Mutating a minibinder against a Panacea domain protein

The target is the antitoxin SocA-like Panacea domain-containing protein from Halobacillus.

Target sequence: MLKRDVLNKILLLHIMETSSKKNIKGSTRLQKMVFASESQARKKGTNAFNYDFIRWYYGPYSEELSSDIEVLISKGLIKRDNQNNYTLTPSGKGTLEKAKKILPKVADLDVLQNIVDDYSEKKLKVLLKEVYNDYNVTSYNMGEVIEPLKYSEASESPNV

Starting binder sequence: MKTEKEIREEIARLRNDLVSGKLKTDEQLQIVIDTLNALFMLLPEPPTDEELDEYAKEFIKMIN

This is the structural model for those sequences.
């Protein structure tokens, strides 16, 4: 059974492998891709990434995601070039292969792929505009947690 | 190792690049935004609420 923090890291390897050129172009794109994947899975009632995103200087941002990326780099599982493009290393691909049978059982890989296909090569300015509009980013204060689902959906219980 | 003054000067320069319309390609835009985010994390004190509001308004204008 995969713990949340382990699953998040394996999903990061997965989206880097399944992006159209096996390359994620920039830290801003990566953050928005993960945010949108998580948001769409929650809207569908399925599982994917589980980070807390706040409204920050340039849109939705997760500090834990940034920390996980640095951990993956320090472990030699991904690499970042001088343009902030992210790719898997051979070790990262090997790690992902070990999880390949269980990953579809614990995460909605179709939702991830839809977002990855949409965001991987989209012009960055267009992507950012769409994220601000689609997720009502400006309705949040700076530093406020962005909630893709309303809190009331979590309290649906017939016995209460 | 960059000083706080050098970090603030670089932030100011990159903010001007961002709002001036001189960034034409995705590659230019991504590196400027990513570098600004990294530089903000290096500041010994975070930007003030007034600076945050200014930066956010600049960004919204730039993407629209």
């Amino acid at each position: 059974m995969l713990k949340r923090d382990v699953l998040n890291k394996i999903l990061l390897l997965h989206i880097m492998e399944t992006s159209s050129k096996k390359n994620i172009k920039g830290s801003t794109r990566l953050q928005k891709m993960v945010f949108a994947s998580e948001s769409q899975a929650r809207k569908k009632g399925t599982n994917a990434f589980n980070y807390d995103f706040i409204r920050w200087y340039y849109g939705p941002y997760s500090e834990e995601l940034s920390s996980d990326i640095e951990v993956l780099i320090s472990k030699g599982l991904i690499k970042r070039d001088n343009q902030n493009n992210y790719t898997l290393t051979p070790s990262g691909k090997g790690t992902l292969e070990k999880a390949k049978k269980i990953l579809p059982k614990v995460a909605d890989l179709d939702v991830l792929q839809n977002i990855v296909d949409d965001y991987s090569e989209k012009k960055l300015k267009v992507l950012l505009k769409e994220v601000y509009n689609d997720y009502n980013v400006t309705s949040y204060n700076m530093g406020e947690v962005i909630e893709p689902l309303k809190y009331s959906e979590a309290s649906e219980s017939p016995n209460v | 190792m960059k000083t706080e003054k050098e970090i603030r000067e670089e932030i100011a320069r990159l903010r001007n690049d961002l709002v001036s319309g001189k960034l034409k390609t995705d590659e230019q835009l991504q590196i400027v935004i990513d570098t600004l985010n990294a530089l903000f994390m290096l500041l010994p004190e975070p930007p003030t609420d007034e600076e945050l509001d200014e930066y956010a308004k600049e960004f919204i204008k730039m993407i629209n």

All structures and binding outcomes here are computed predictions, not measurements.

Problem. The starting binder is the first parent sequence. What does L36Y, in its second helix, do?

Solution. The mutation is predicted to be deleterious. L36 rests against the target's Y58, and tyrosine reaches Y57 as well. However, the binder's F40 loses Y58 and its P47 loses Y57, suggesting that the larger ring crowds its neighbours.

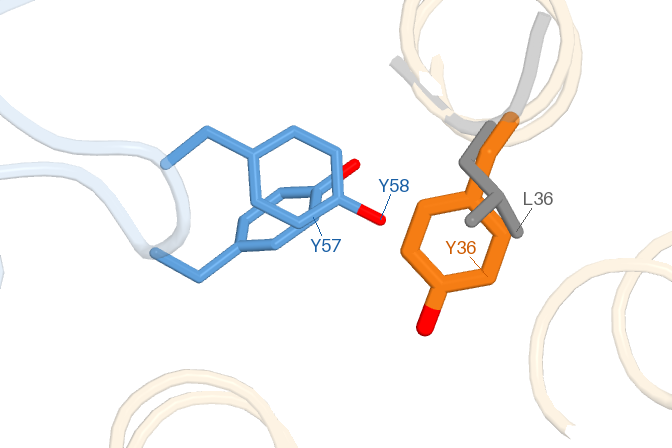
L36Y beside target Y57 and Y58, with the old side chain gray, the new one orange and target residues blue. Here and below, any dashes link polar atoms that lie close in one sampled model; the text counts only contacts that most of the models share.

Problem. How does E27G, early in helix 2, compare with the parent sequence?

Solution. It is predicted to be neutral, and is not kept. E27 only grazes the target's Q83 and glycine makes no lasting contact, so this side chain probably contributes little.

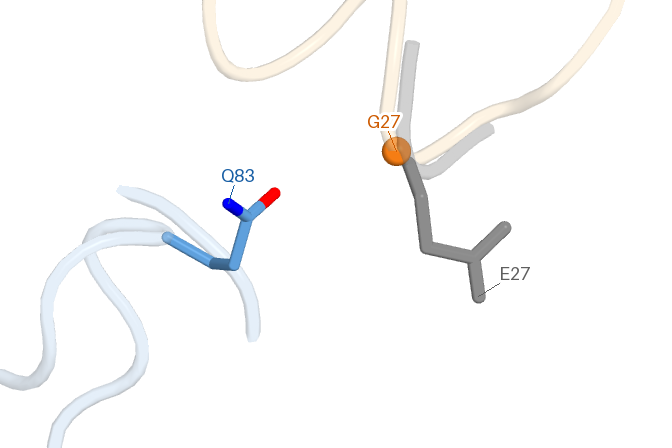
E27G with target Q83.

Problem. What follows from I33D, in the middle of helix 2?

Solution. The predicted effect is strongly negative. I33 lies against the target's T28 and Y58, whereas the aspartate variant cannot be placed reliably on the target. Burying a charge in place of a hydrophobic side chain is a likely cause.

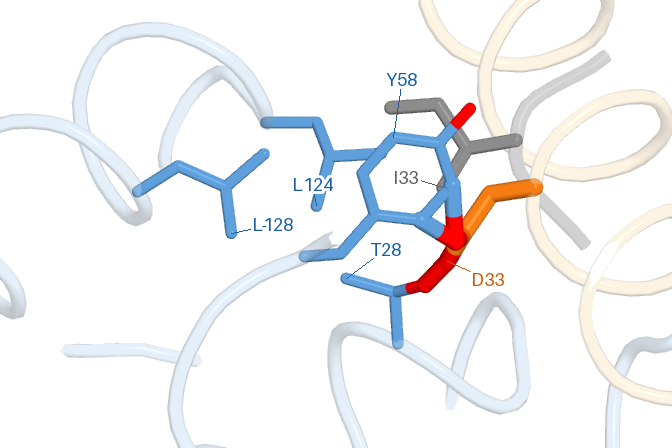
I33D among target T28, Y58, L124 and L128.

Problem. How does D53M, in helix 3, fare?

Solution. Predicted affinity is higher, and this variant becomes the parent sequence. D53 has no persistent partner, while methionine brushes the target's M142. A nonpolar residue may suit that neighbour better than a charge, though so faint a contact hardly explains the gain.

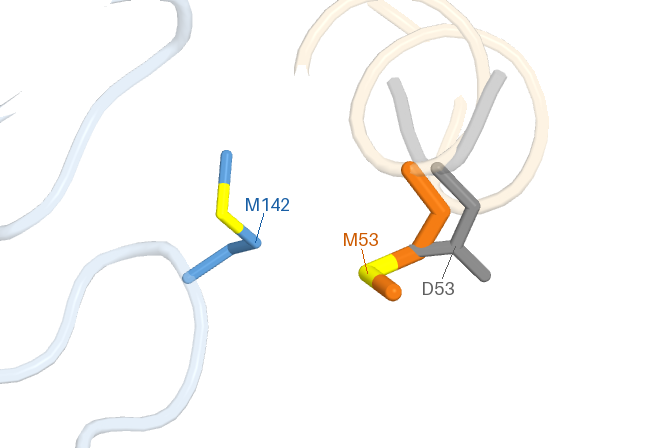
D53M near target M142.

Problem. A variant combines Q30E in helix 2 with N64K at the C-terminus. What is expected?

Solution. The pair is predicted to be deleterious. Q30 hydrogen-bonds to the target's N85 and Q83 backbone. Glutamate turns instead to the backbone of target S27, T28 and R29, while the binder's D34 loses its bond to the S27 backbone, so the two acids may compete. K64 also gives up a faint contact with target K129.

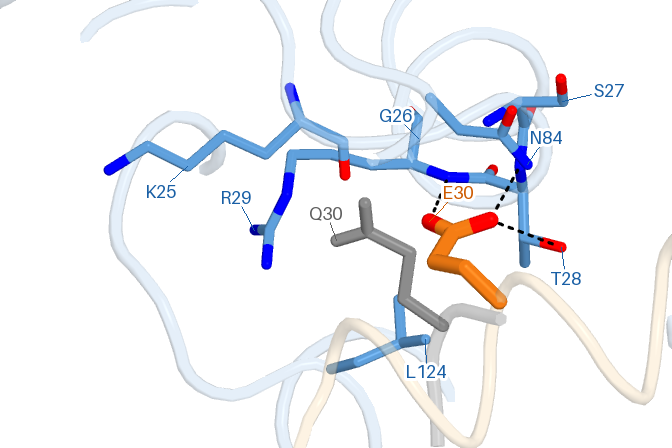
Q30E with target K25, G26, S27, T28 and R29.

Problem. What happens with D26E and L29Y, both near the start of helix 2?

Solution. Predicted affinity is much lower. D26 forms a salt bridge with the target's R29, which the longer glutamate loses despite having the same charge. L29 touches target L124 and K125, but tyrosine retains only K125. Either loss could be responsible.

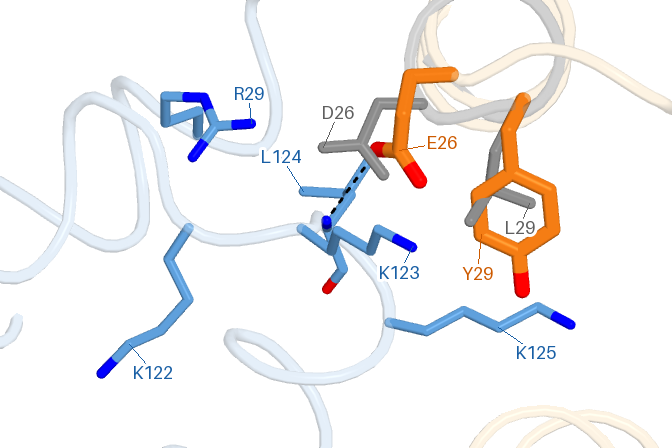
D26E and L29Y with target R29, K123, L124 and K125.

Problem. What is the effect of F59H with I60R, in helix 3?

Solution. Together they are predicted to be highly damaging. F59 nestles against the target's Y58, L128 and Y132. Histidine adds a hydrogen bond to Y132 but loses L128, and arginine abandons the contact that I60 makes with Y132. This patch seems to prefer hydrophobic partners.

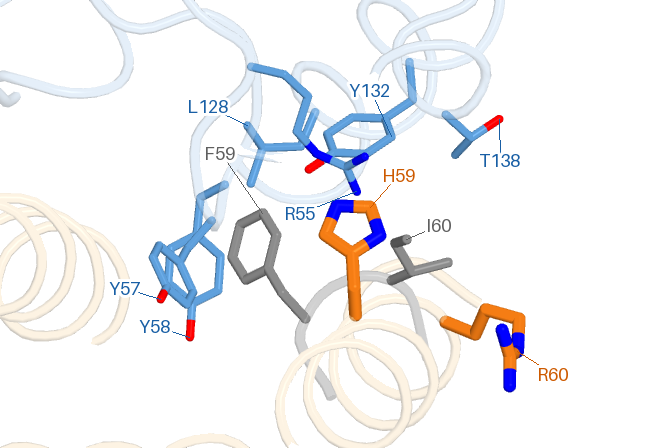
F59H and I60R with target Y58, L128, Y132 and T138.

Problem. How do L52Q and M62F, at opposite ends of helix 3, affect the design?

Solution. They are predicted to be highly beneficial, and both enter the parent sequence. Glutamine keeps leucine's contacts with target Y57 and M142, gives up W56, and adds a hydrogen bond to Y57. F62 lies against target K125 as methionine did, and also hydrogen-bonds to it through the binder backbone. The binder's F40 and M41 now reach target W56. Neither mutation can be credited alone.

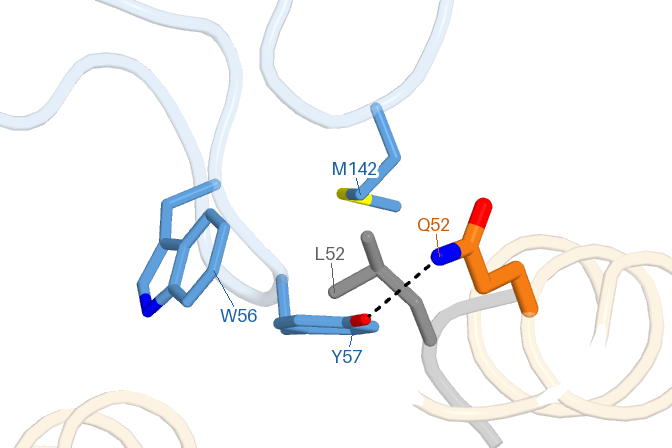
L52Q with target W56, Y57 and M142.

Problem. What comes of pairing F59Y with F62I in helix 3?

Solution. The predicted effect is strongly negative. Y59 keeps phenylalanine's partners and adds a hydrogen bond to the target's Y58 backbone. I62, however, loses the hydrogen bond to target K125 and only skims that residue, and the binder's Q52 separates from target Y57. These losses may outweigh the new bond.

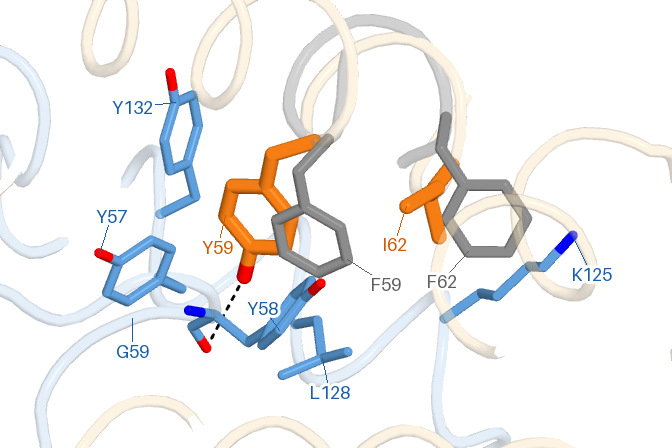
F59Y and F62I with target Y58, K125, L128 and Y132.

Problem. P47E alters the loop between helices 2 and 3. How does it do?

Solution. Predicted affinity falls. Proline sits against the target's Y57, which glutamate scarcely reaches, and the binder's F40 loses target W56. Proline probably supplies both a nonpolar surface and a stiffer loop.

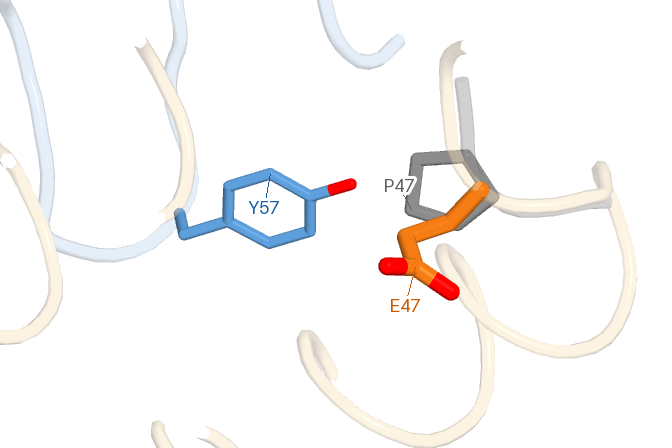
P47E beside target Y57.

Problem. What results from D26E with F40Y, at either end of helix 2?

Solution. This variant is predicted to be severely deleterious. E26 again lacks the salt bridge to target R29. F40 touches the target's W56, Y57 and Y58, whereas tyrosine gains a hydrogen bond to Y58 but loses W56. The two effects cannot be separated here.

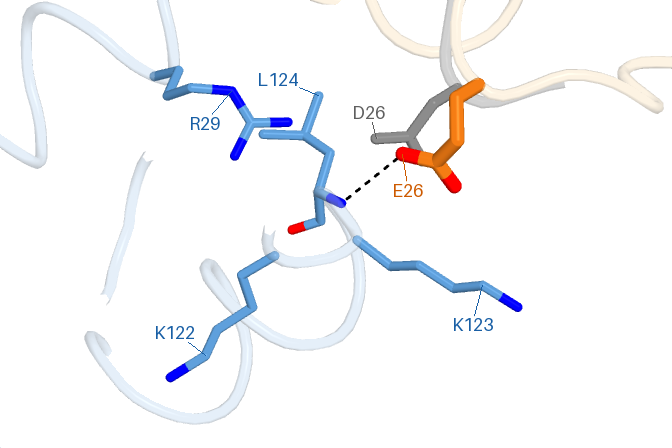
D26E with target R29, K122, K123 and L124.

Problem. How do N37V and M41W, late in helix 2, compare with the parent sequence?

Solution. They are predicted to be tolerated without gain, and are not kept. Valine retains asparagine's contact with target Y58 and adds Y61. Tryptophan extends methionine's reach from target W56 and Y61 to I54 and E63, but the binder's F40 loses W56. A broader footprint need not improve a design.

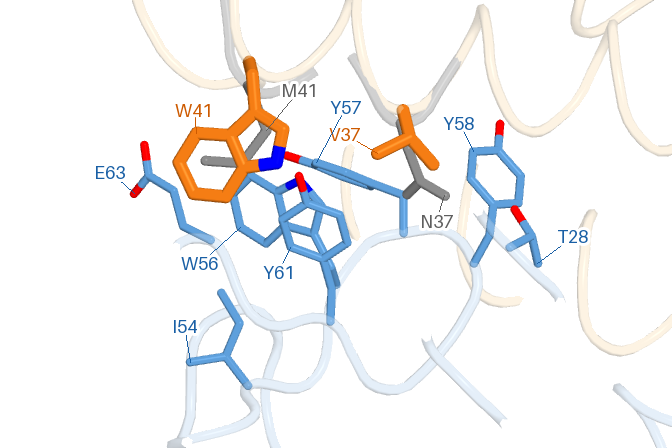
N37V and M41W with target I54, W56, Y58, Y61 and E63.

Problem. What does E27P do in helix 2?

Solution. Predicted affinity is essentially unchanged, and the parent sequence stays. Like glutamate, proline only brushes target Q83, although the binder's L29 loses target L124. Proline is often accepted in a helix's first turn, which may explain the tolerance.

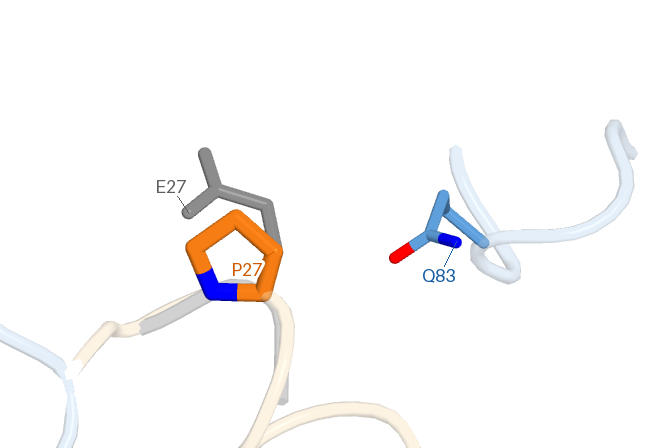
E27P with target Q83.

Problem. A variant carries I31L and L36A, both in helix 2. What is the outcome?

Solution. The predicted effect is negative. I31 meets the target's Q83 and N84, while leucine keeps only a light touch on N84. Alanine still contacts target Y58 but offers less surface than leucine. Looser packing at either site could account for the result.

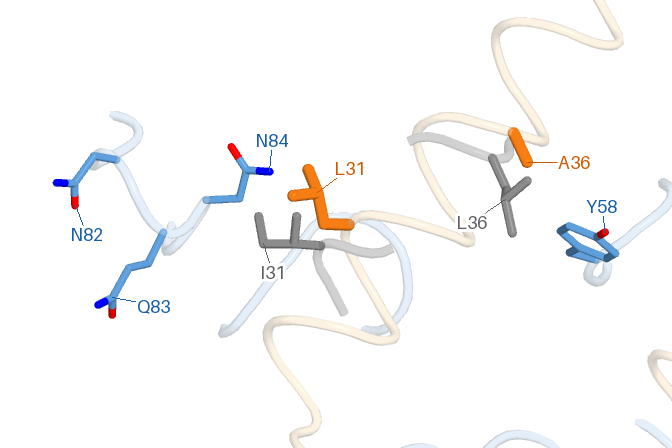
I31L and L36A with target Y58, Q83 and N84.

Problem. How does Q52Y, in helix 3, fare?

Solution. It is predicted to be damaging. Tyrosine keeps target M142 and picks up W56, but loses glutamine's hydrogen bond and packing with Y57, while the binder's F40 loses W56. This supports a specific role for glutamine's amide.

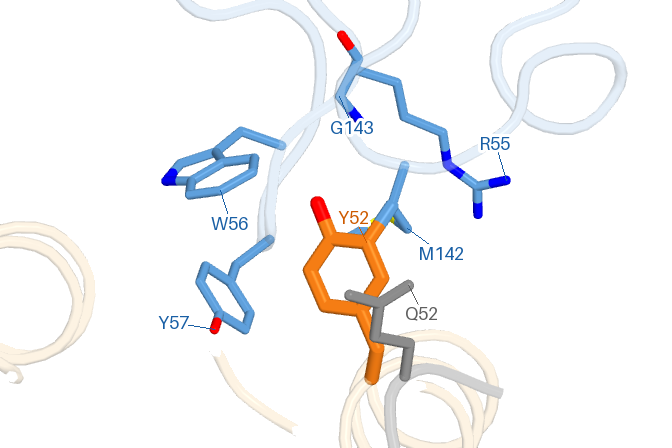
Q52Y with target W56, Y57 and M142.

Problem. What is expected from I31N together with F40Y in helix 2?

Solution. Predicted affinity drops sharply. Asparagine loses target Q83 and hardly meets N84, and the neighbouring binder residue Q30 loses its hydrogen bonds to Q83 and N85. Y40 again trades target W56 for a hydrogen bond to Y58. Both variants containing F40Y do badly, but each carries another plausible cause.

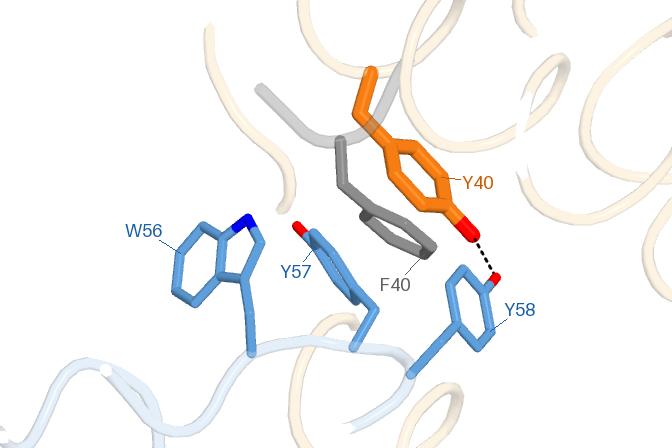
F40Y with target W56, Y57 and Y58.

Problem. What does F59L do in helix 3?

Solution. The mutation is predicted to be deleterious. Leucine keeps the target's Y58 and Y132 but falls short of L128, and the binder's Q52 loses its hydrogen bond to target Y57. Hydrophobicity alone seems insufficient without the reach of the phenyl ring.

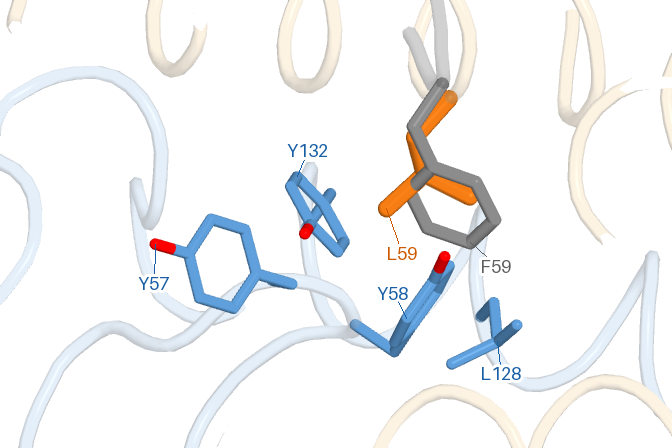
F59L with target Y57, Y58, L128 and Y132.

The best design carries L52Q, D53M and M62F. Its interface is confidently modelled, and its predicted affinity is far higher than that of the starting binder.

Final binder sequence: MKTEKEIREEIARLRNDLVSGKLKTDEQLQIVIDTLNALFMLLPEPPTDEEQMEYAKEFIKFIN

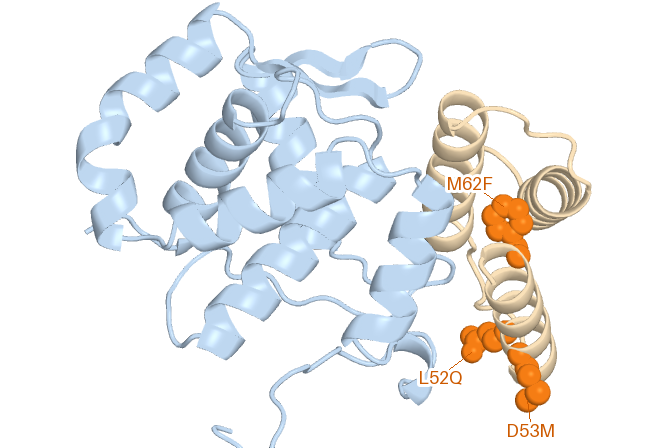
The final complex, with the target pale blue, the binder pale orange and side chains that differ from the start as orange spheres.

The predictions favor a hydrophobic binder face around the target's W56, Y57 and Y58, built from I33, L36, F40 and P47. It continues through the binder's F59, F62 and I63 onto the target helix bearing K125, L128 and Y132. Single mutations give the clearest support to isoleucine at 33, proline at 47, phenylalanine at 59 and leucine over tyrosine at 36.

Polar residues are favored where they meet particular partners: binder D26 with target R29, Q30 with Q83 and N85, D34 with S27, T28 and N84, and Q52 with Y57. Methionine is preferred to aspartate at binder position 53, position 27 is permissive, and 37 and 41 accept a joint change.

The predictions argue against a charge at binder positions 33 or 47, tyrosine at 36 or 52, and leucine at 59. Paired mutations also cast doubt on glutamate at 26 or 30, replacing I31, and tyrosine at 40. An extra hydrogen bond is not expected to help when existing packing is lost with it.